Minibinder variants against a bacterial DNA-binding response regulator

The target was a bacterial DNA-binding response regulator.

Target sequence: MSLYKKVISVKSNAIHIFIADDNCLLLEGLVTMLGEQEDFVVAGTASCGREAVEQIKILNPNVALIDIGMPDKDGLEVTRLVHADVPEVKVIILGMVDLTDEIMMCIEAGAQGYVLKESSFDHLVNTIRSVHRDEAFCSPRLAASLFSRIAELTNEAGTKIPPDSVKLTPRELDVINLVAEGLSNKEIASRLFIETQTVKNHIHNILDKLQLHNRFETVQYARDRNLLNTK

Starting binder sequence: MRKFSDEIYEKLFKFFKNNVRDPNISLEDFFLLYGKFQELLSKSSEAARKINKFASPEDKKEILRIYREYERRAQ

Predicted structure:
Amino acid sequence: MSLYKKVISVKSNAIHIFIADDNCLLLEGLVTMLGEQEDFVVAGTASCGREAVEQIKILNPNVALIDIGMPDKDGLEVTRLVHADVPEVKVIILGMVDLTDEIMMCIEAGAQGYVLKESSFDHLVNTIRSVHRDEAFCSPRLAASLFSRIAELTNEAGTKIPPDSVKLTPRELDVINLVAEGLSNKEIASRLFIETQTVKNHIHNILDKLQLHNRFETVQYARDRNLLNTK
Amino acid sequence: MRKFSDEIYEKLFKFFKNNVRDPNISLEDFFLLYGKFQELLSKSSEAARKINKFASPEDKKEILRIYREYERRAQ
């Protein structure tokens, strides 16, 4: 708990970092390791959310690393207040994989980066640099988790039942589901960020695997097997 | 069904785009990321519509070029 004195860096273009975490050993470790980076200066620390907001306003760092689970004021509340009062400060959330819903709320509140506490130090360093360059970033596995969670919460397509003796690949399932929704090959390609020819190839493979002859049969097959509650 | 702000979808697209553009992303992580993004767009017309607003034609062209590169490396 305590405000570190601001270290005046002789490094040109240093990234000024603030760290808020109620775990004192982790906090001391981060200060030491981040301070060893040639392009970083640790501007200050806090061990609770209220102190963090107060000190960030005073110190005006470039980047604030905020533990999502801090007591008193949680990471979400700090994120909201920093975004409202000091929007130039970029917020990186230190979190855990089982807090995806909380991470989504921090995204809405204005956080720019997300690092799991179990991640390597190199990953943290790279995230700080990316966010300083105004690049919203999280690791590919965390981003994939967010995509899956949002898909679950906004899912309109319903559960897809694969054939008993035929296994369609995940991409073939994506394609046949959109075929069942009535999208053209061009629309599917645009939606899935792939080429129209790739969609055609997937449909060809689907027809072969399902022993179907044309797109109309594919639509009938998908609708017959895919009990969607879309009314 | 939950409704999410445009800011969520803008950030999701930026996470996707910035990871796709990262030259250090592993082959496995690239296809995991891309596949889960496609799954989101397949299952959620809301996500697809909102993300399309943030994905410029230039973004789509660059992302598709990169995807072709990774497909070749995976063969």
């Amino acid at each position: 708990m305590s405000l570190y004195k601001k270290v005046i860096s002789v490094k040109s273009n240093a990234i000024h970092i603030f760290i808020a975490d109620d775990n004192c050993l982790l906090l001391e470790g981060l200060v030491t390791m981040l301070g060893e980076q040639e392009d970083f200066v640790v501007a200050g620390t806090a061990s609770c959310g209220r102190e963090a907001v107060e000190q960030i306003k005073i110190l005006n760092p470039n980047v604030a690393l905020i533990d999502i689970g801090m007591p008193d004021k949680d990471g979400l509340e700090v994120t909201r207040l920093v975004h409202a009062d000091v929007p130039e400060v970029k917020v990186i959330i230190l979190g855990m994989v089982d807090l995806t819903d909380e991470i989504m709320m921090c995204i809405e509140a204005g956080a720019q980066g997300y690092v799991l506490k179990e991640s390597s130090f190199d990953h943290l360093v790279n995230t700080i640099r990316s966010v300083h360059r105004d690049e919203a970033f999280c690791s590919p596995r965390l981003a994939a988790s967010l995509f899956s969670r949002i898909a679950e919460l906004t899912n309109e397509a319903g559960t897809k039942i694969p054939p008993d003796s035929v296994k369609l690949t995940p991409r073939e399932l994506d394609v046949i589901n959109l075929v069942a929704e009535g999208l053209s090959n061009k629309e599917i390609a645009s939606r899935l960020f792939i080429e129209t020819q790739t969609v055609k190839n997937h449909i060809h493979n689907i027809l072969d695997k399902l022993q179907l002859h044309n797109r109309f049969e594919t639509v009938q097959y998908a609708r017959d097997r895919n009990l969607l509650n879309t009314k | 069904m939950r409704k999410f702000s445009d800011e969520i979808y803008e950030k999701l697209f930026k996470f996707f785009k910035n990871n796709v553009r990262d030259p250090n992303i592993s082959l496995e992580d690239f296809f995991l990321l891309y596949g889960k993004f496609q799954e989101l767009l397949s299952k959620s017309s809301e996500a697809a519509r909102k993300i399309n607003k943030f994905a410029s034609p230039e973004d789509k062209k660059e992302i598709l070029r990169i995807y072709r590169e990774y497909e070749r490396r995976a063969q």

All structures and effects on binding described here were computed, not measured.

1. Changing binder asparagine 19 to leucine and glutamate 39 to aspartate left predicted affinity about level. In helix 1, Leu19 stayed against target Pro140 but could not keep the asparagine's hydrogen bond to the target's Cys138 backbone. In helix 2, Asp39 formed a salt bridge with target Arg171 but sat near the like charge of target Asp174. Gains and losses may have cancelled. The starting design remained the template, the best design so far and the basis for the next mutant.

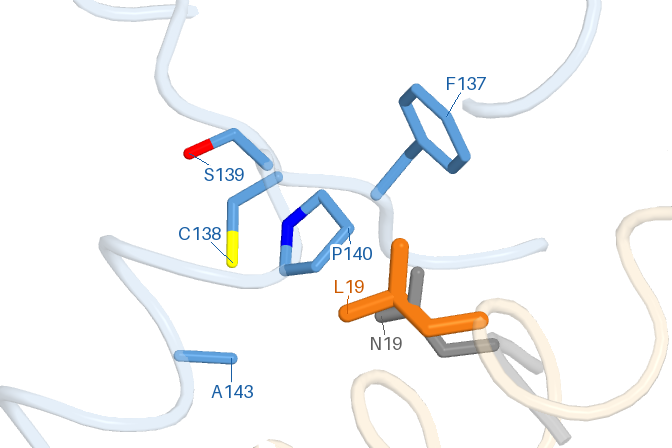
Asparagine 19 to leucine, with the old side chain gray, the new one orange, and target residues including Cys138 and Pro140 blue. In every panel, a dashed line is a polar contact in that particular model; the description keeps to bonds found in a majority of the models.

2. Glutamate 46 to arginine, in helix 3, was computed to be neutral and was not kept. The glutamate had only grazed target Thr154 and Glu156, and the arginine found no lasting partner, so charge here seemed to matter little.

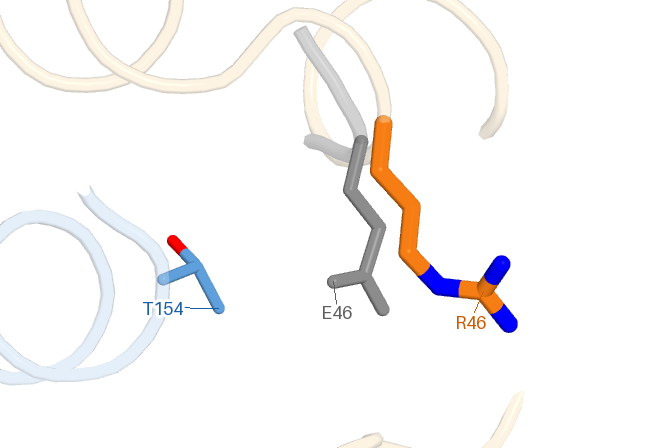
Glutamate 46 to arginine, with target Thr154.

3. Methionine 1 to leucine made no real difference to predicted affinity, and the template stood. At the tip of the binder's N-terminal loop, both hydrophobic side chains rested against target Thr154 and Glu156.

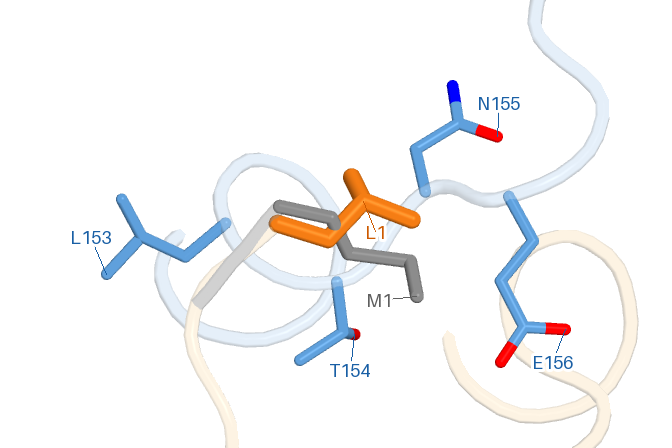
Methionine 1 to leucine, with target Leu153 through Glu156.

4. With methionine 1 changed to serine, predicted affinity rose, and this mutant became the template. Ser1 kept the contact with target Thr154 and gave up the one with Glu156. A small polar residue may have suited these polar neighbors better than methionine or leucine did, although no new bond accounted for the gain.

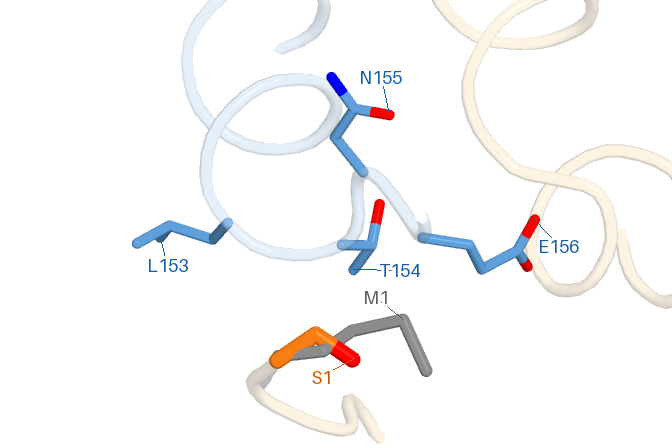
Methionine 1 to serine, with target Leu153 through Glu156.

5. Lysine 11 to threonine together with lysine 14 to glycine was computed to be favorable, and both helix 1 changes were carried forward. Thr11 still lay against target Ile107, without the lysine's hydrogen bonds to the target backbone at Ile107 and Ala111. Gly14 kept only a trace of the contact with target Ala136, while binder Tyr34 gained packing against target Phe193. Shedding long, flexible, charged side chains may have helped the binder settle, but neither change was tested alone.

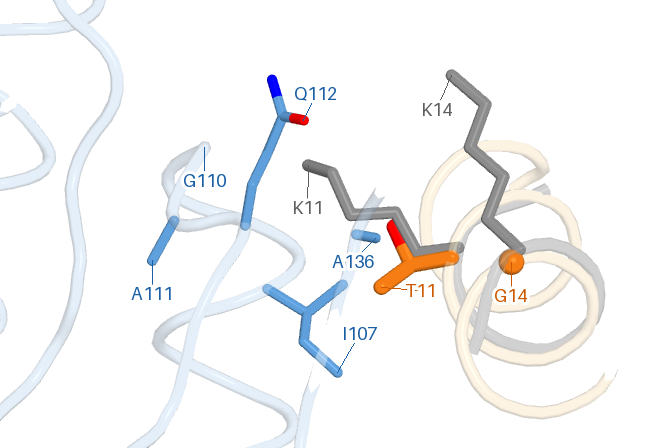
Lysine 11 to threonine and lysine 14 to glycine, with target Ile107, Ala111, Gln112 and Ala136.

6. Asparagine 18 to lysine, paired with isoleucine 63 to tyrosine, made predicted affinity fall, and both were dropped. In helix 1, Lys18 traded a hydrogen bond to the target's Ala136 backbone for a salt bridge with target Glu135, and came close to the target's positive Arg133. In helix 4, Tyr63 met target Phe193 as isoleucine had. The lost bond and the repulsion were plausible causes, though the tyrosine could not be excluded.

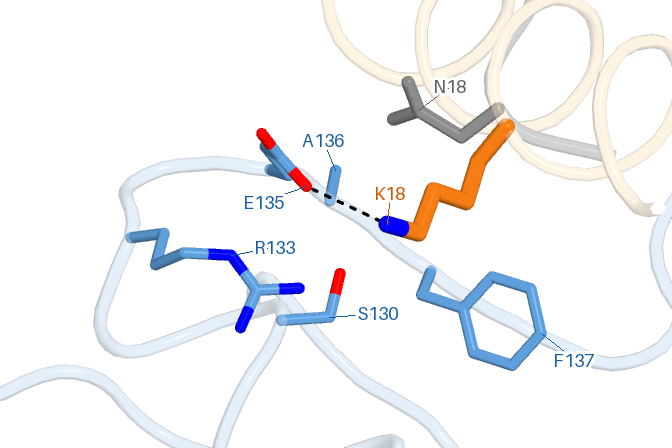
Asparagine 18 to lysine, with target Arg133, Glu135, Ala136 and Phe137.

7. For glutamate 39 to arginine, predicted affinity held steady, as did the template. Arg39 turned a marginal contact with target Asp174 into a salt bridge, but hydrogen bonds from the binder backbone at Gly35 and Ser45 to the target disappeared, perhaps offsetting it.

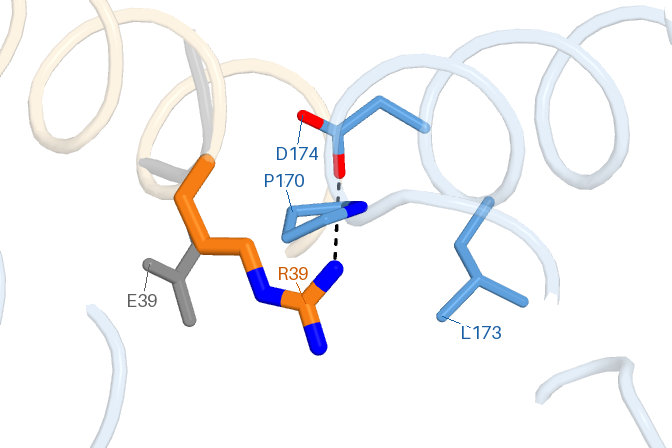
Glutamate 39 to arginine, with target Pro170, Leu173 and Asp174.

8. When serine 1 to methionine was combined with phenylalanine 15 to glutamine, predicted affinity fell sharply, and the mutant was set aside. Met1 regained its contact with target Glu156. From helix 1, Phe15 had filled a largely hydrophobic site that included target Ile107, Phe137 and Leu146. Gln15 hydrogen-bonded to the target backbone at Phe137 and Cys138 but no longer reached Ile107, Tyr114 or Leu146, and binder Asn18 lost its bond to target Ala136. Methionine had already compared poorly with serine, so both changes probably contributed.

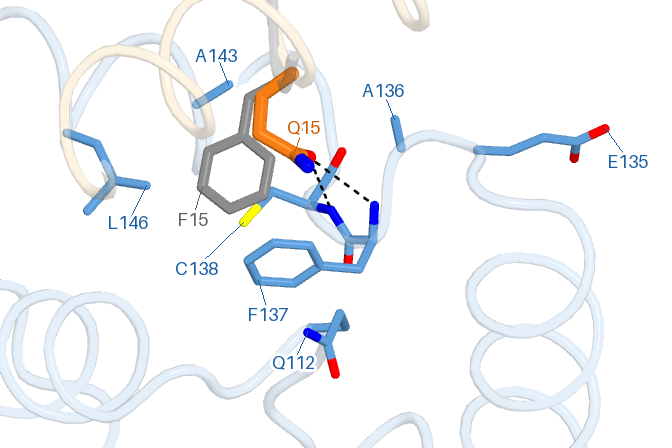
Phenylalanine 15 to glutamine, with target Ala136, Phe137, Cys138 and Leu146.

9. Isoleucine 8 to phenylalanine was computed to be favorable and entered the template. This helix 1 position kept its contacts with target Met104, Ile107 and Glu108, and the ring extended to target Ile150, presumably filling the hydrophobic space more completely. Nearby, binder Arg2 gained a salt bridge with target Glu108, and binder Glu7 a hydrogen bond to target His83.

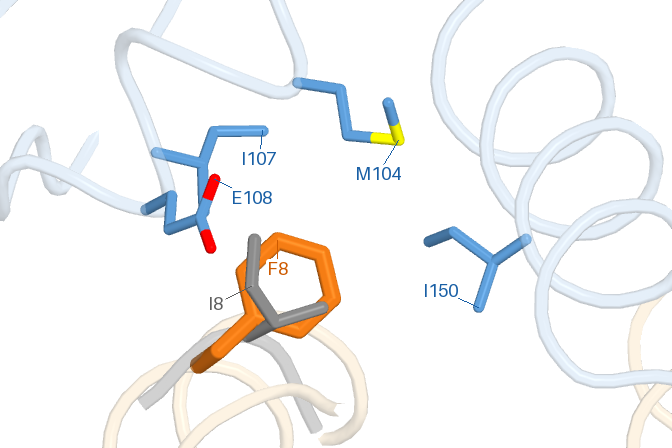
Isoleucine 8 to phenylalanine, with target Met104, Ile107, Glu108 and Ile150.

10. On changing phenylalanine 15 to isoleucine, predicted affinity fell, so Phe15 stayed. The shorter, branched side chain still touched target Ile107, Ala136 and Cys138 but lost Phe137 and Leu146. Taken with the glutamine mutant, this suggested that the site needed the ring's reach as well as its hydrophobicity.

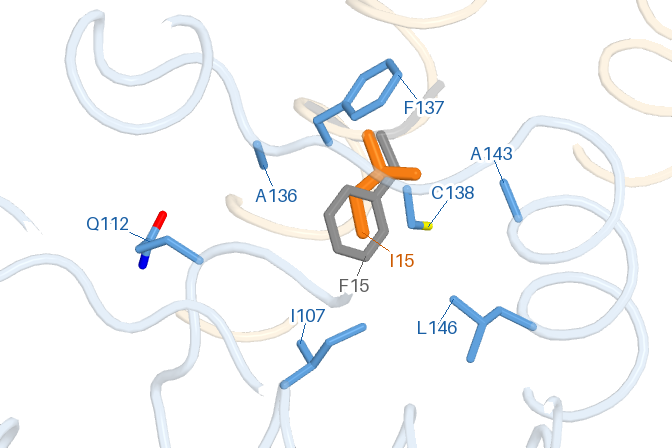
Phenylalanine 15 to isoleucine, with target Ile107, Phe137, Cys138 and Leu146.

11. Glutamate 71 to glutamine, in helix 4, had no appreciable computed effect and was not adopted. Neither side chain made a persistent contact with the target.

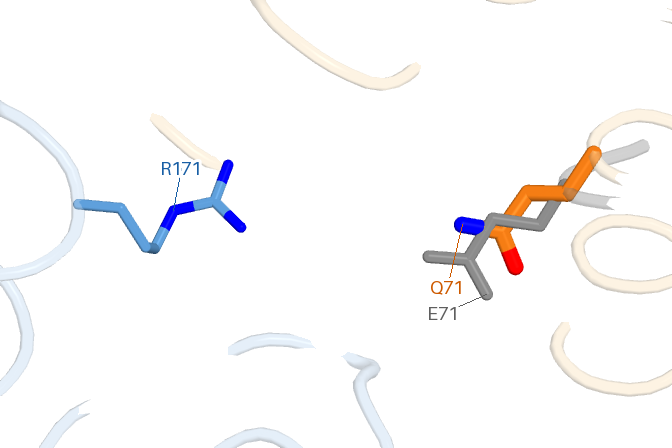
Glutamate 71 to glutamine, with target Arg171.

12. Lysine 43 to asparagine left predicted affinity much the same and the template unchanged. At the end of helix 2, both residues merely brushed the target around Asn155 and Lys160, so there was apparently little to lose.

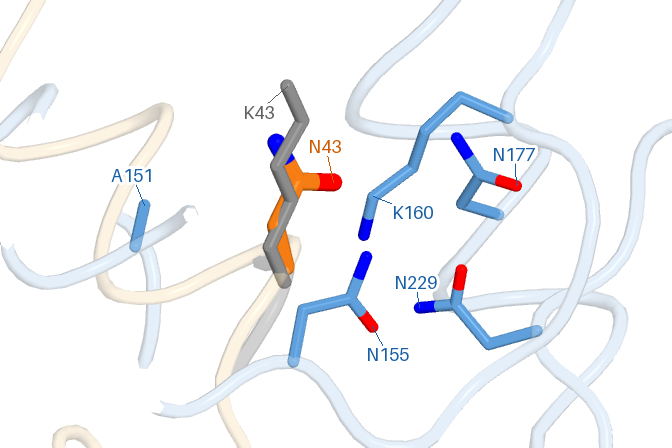
Lysine 43 to asparagine, with target Ala151, Asn155 and Lys160.

13. Leucine 40 to lysine was computed to be strongly unfavorable and was discarded. From helix 2, the leucine had covered a nonpolar patch formed by target Phe147, Ile150 and Ala151. Of these, the lysine kept only Phe147, while adding a hydrogen bond to target Thr154. That bond was probably poor compensation for lost packing and a charge beside a hydrophobic surface.

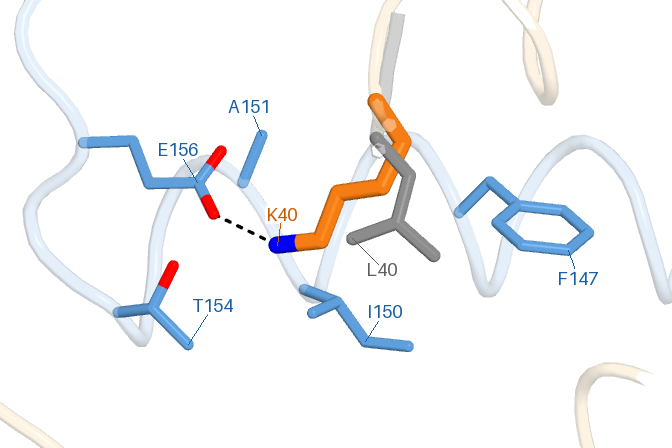
Leucine 40 to lysine, with target Phe147, Ile150, Ala151 and Thr154.

14. With asparagine 18 changed to leucine, predicted affinity fell steeply, and the template kept Asn18. Leucine lay against target Glu135 and Phe137, but its side chain could not hydrogen-bond to the target's Ala136 backbone. Lysine had lost the same bond, which pointed to the asparagine's amide as the important feature here.

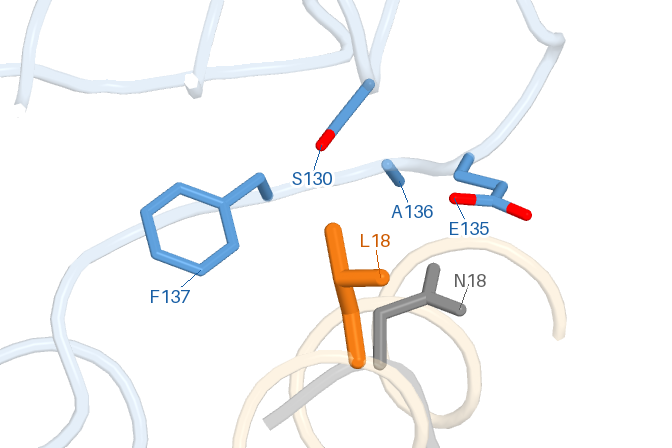
Asparagine 18 to leucine, with target Glu135, Ala136 and Phe137.

15. Lysine 60 to glycine, in helix 4, scarcely moved predicted affinity and was not retained. It removed a hydrogen bond to target Ser190 and packing against target Phe193, and binder Tyr34 and Gln38 lost their bonds to the nearby target backbone. The contacts did not explain why this cost so little.

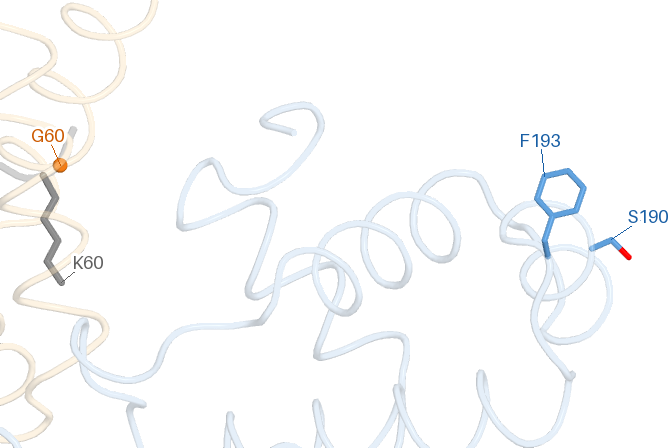
Lysine 60 to glycine, with target Ser190 and Phe193.

16. Arginine 2 to tyrosine, in the N-terminal loop, was computed to be about neutral, so Arg2 remained. Tyr2 still leaned on target Leu153 but lost the backbone hydrogen bond to it, along with the salt bridge to target Glu108. New hydrogen bonding from binder Ser5 to that glutamate may have compensated.

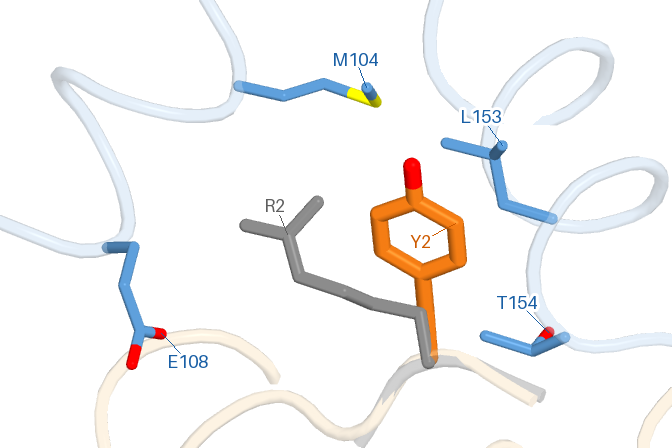
Arginine 2 to tyrosine, with target Met104, Glu108, Leu153 and Thr154.

The best design overall was mutant 9, which differed from the start by Ser1, Phe8, Thr11 and Gly14. Its predicted affinity was far higher than that of the starting design, and its interface was modelled with confidence.

Final binder sequence: SRKFSDEFYETLFGFFKNNVRDPNISLEDFFLLYGKFQELLSKSSEAARKINKFASPEDKKEILRIYREYERRAQ

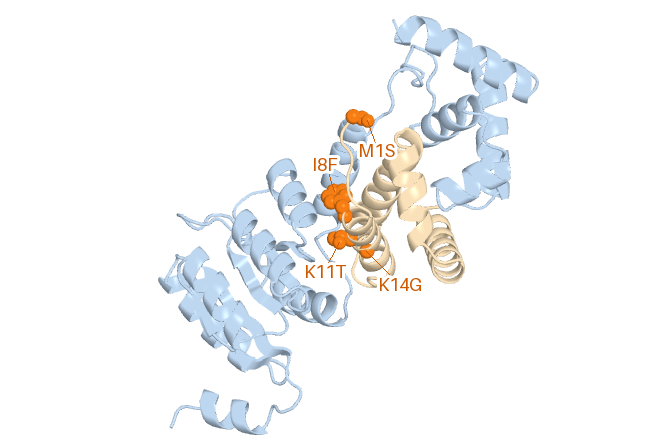
The whole final complex, with the target pale blue, the binder pale orange, and side chains that differ from the start as orange spheres.

The predictions favored a binder with well-fitted hydrophobic side chains on helices 1 and 2: an aromatic ring at position 8 spanning target Met104 and Ile150, another at 15 reaching target Ile107 and Leu146, and leucine at 40 over target Phe147, Ile150 and Ala151. They also favored asparagine at binder position 18, bonded to the target's Ala136 backbone, a small polar residue at 1, and threonine 11 with glycine 14 in place of lysines. Binder Leu12, Phe16, Leu33 and Phe37 surrounded target Phe147 as well, but were never varied.

The changes tried at binder positions 2, 19, 39, 43, 46, 60 and 71 made little computed difference, and salt bridges introduced at 39 brought no net gain. What the predictions argued against was a charge at 40, a smaller or polar residue at 15, and trading Asn18's hydrogen bond for other contacts.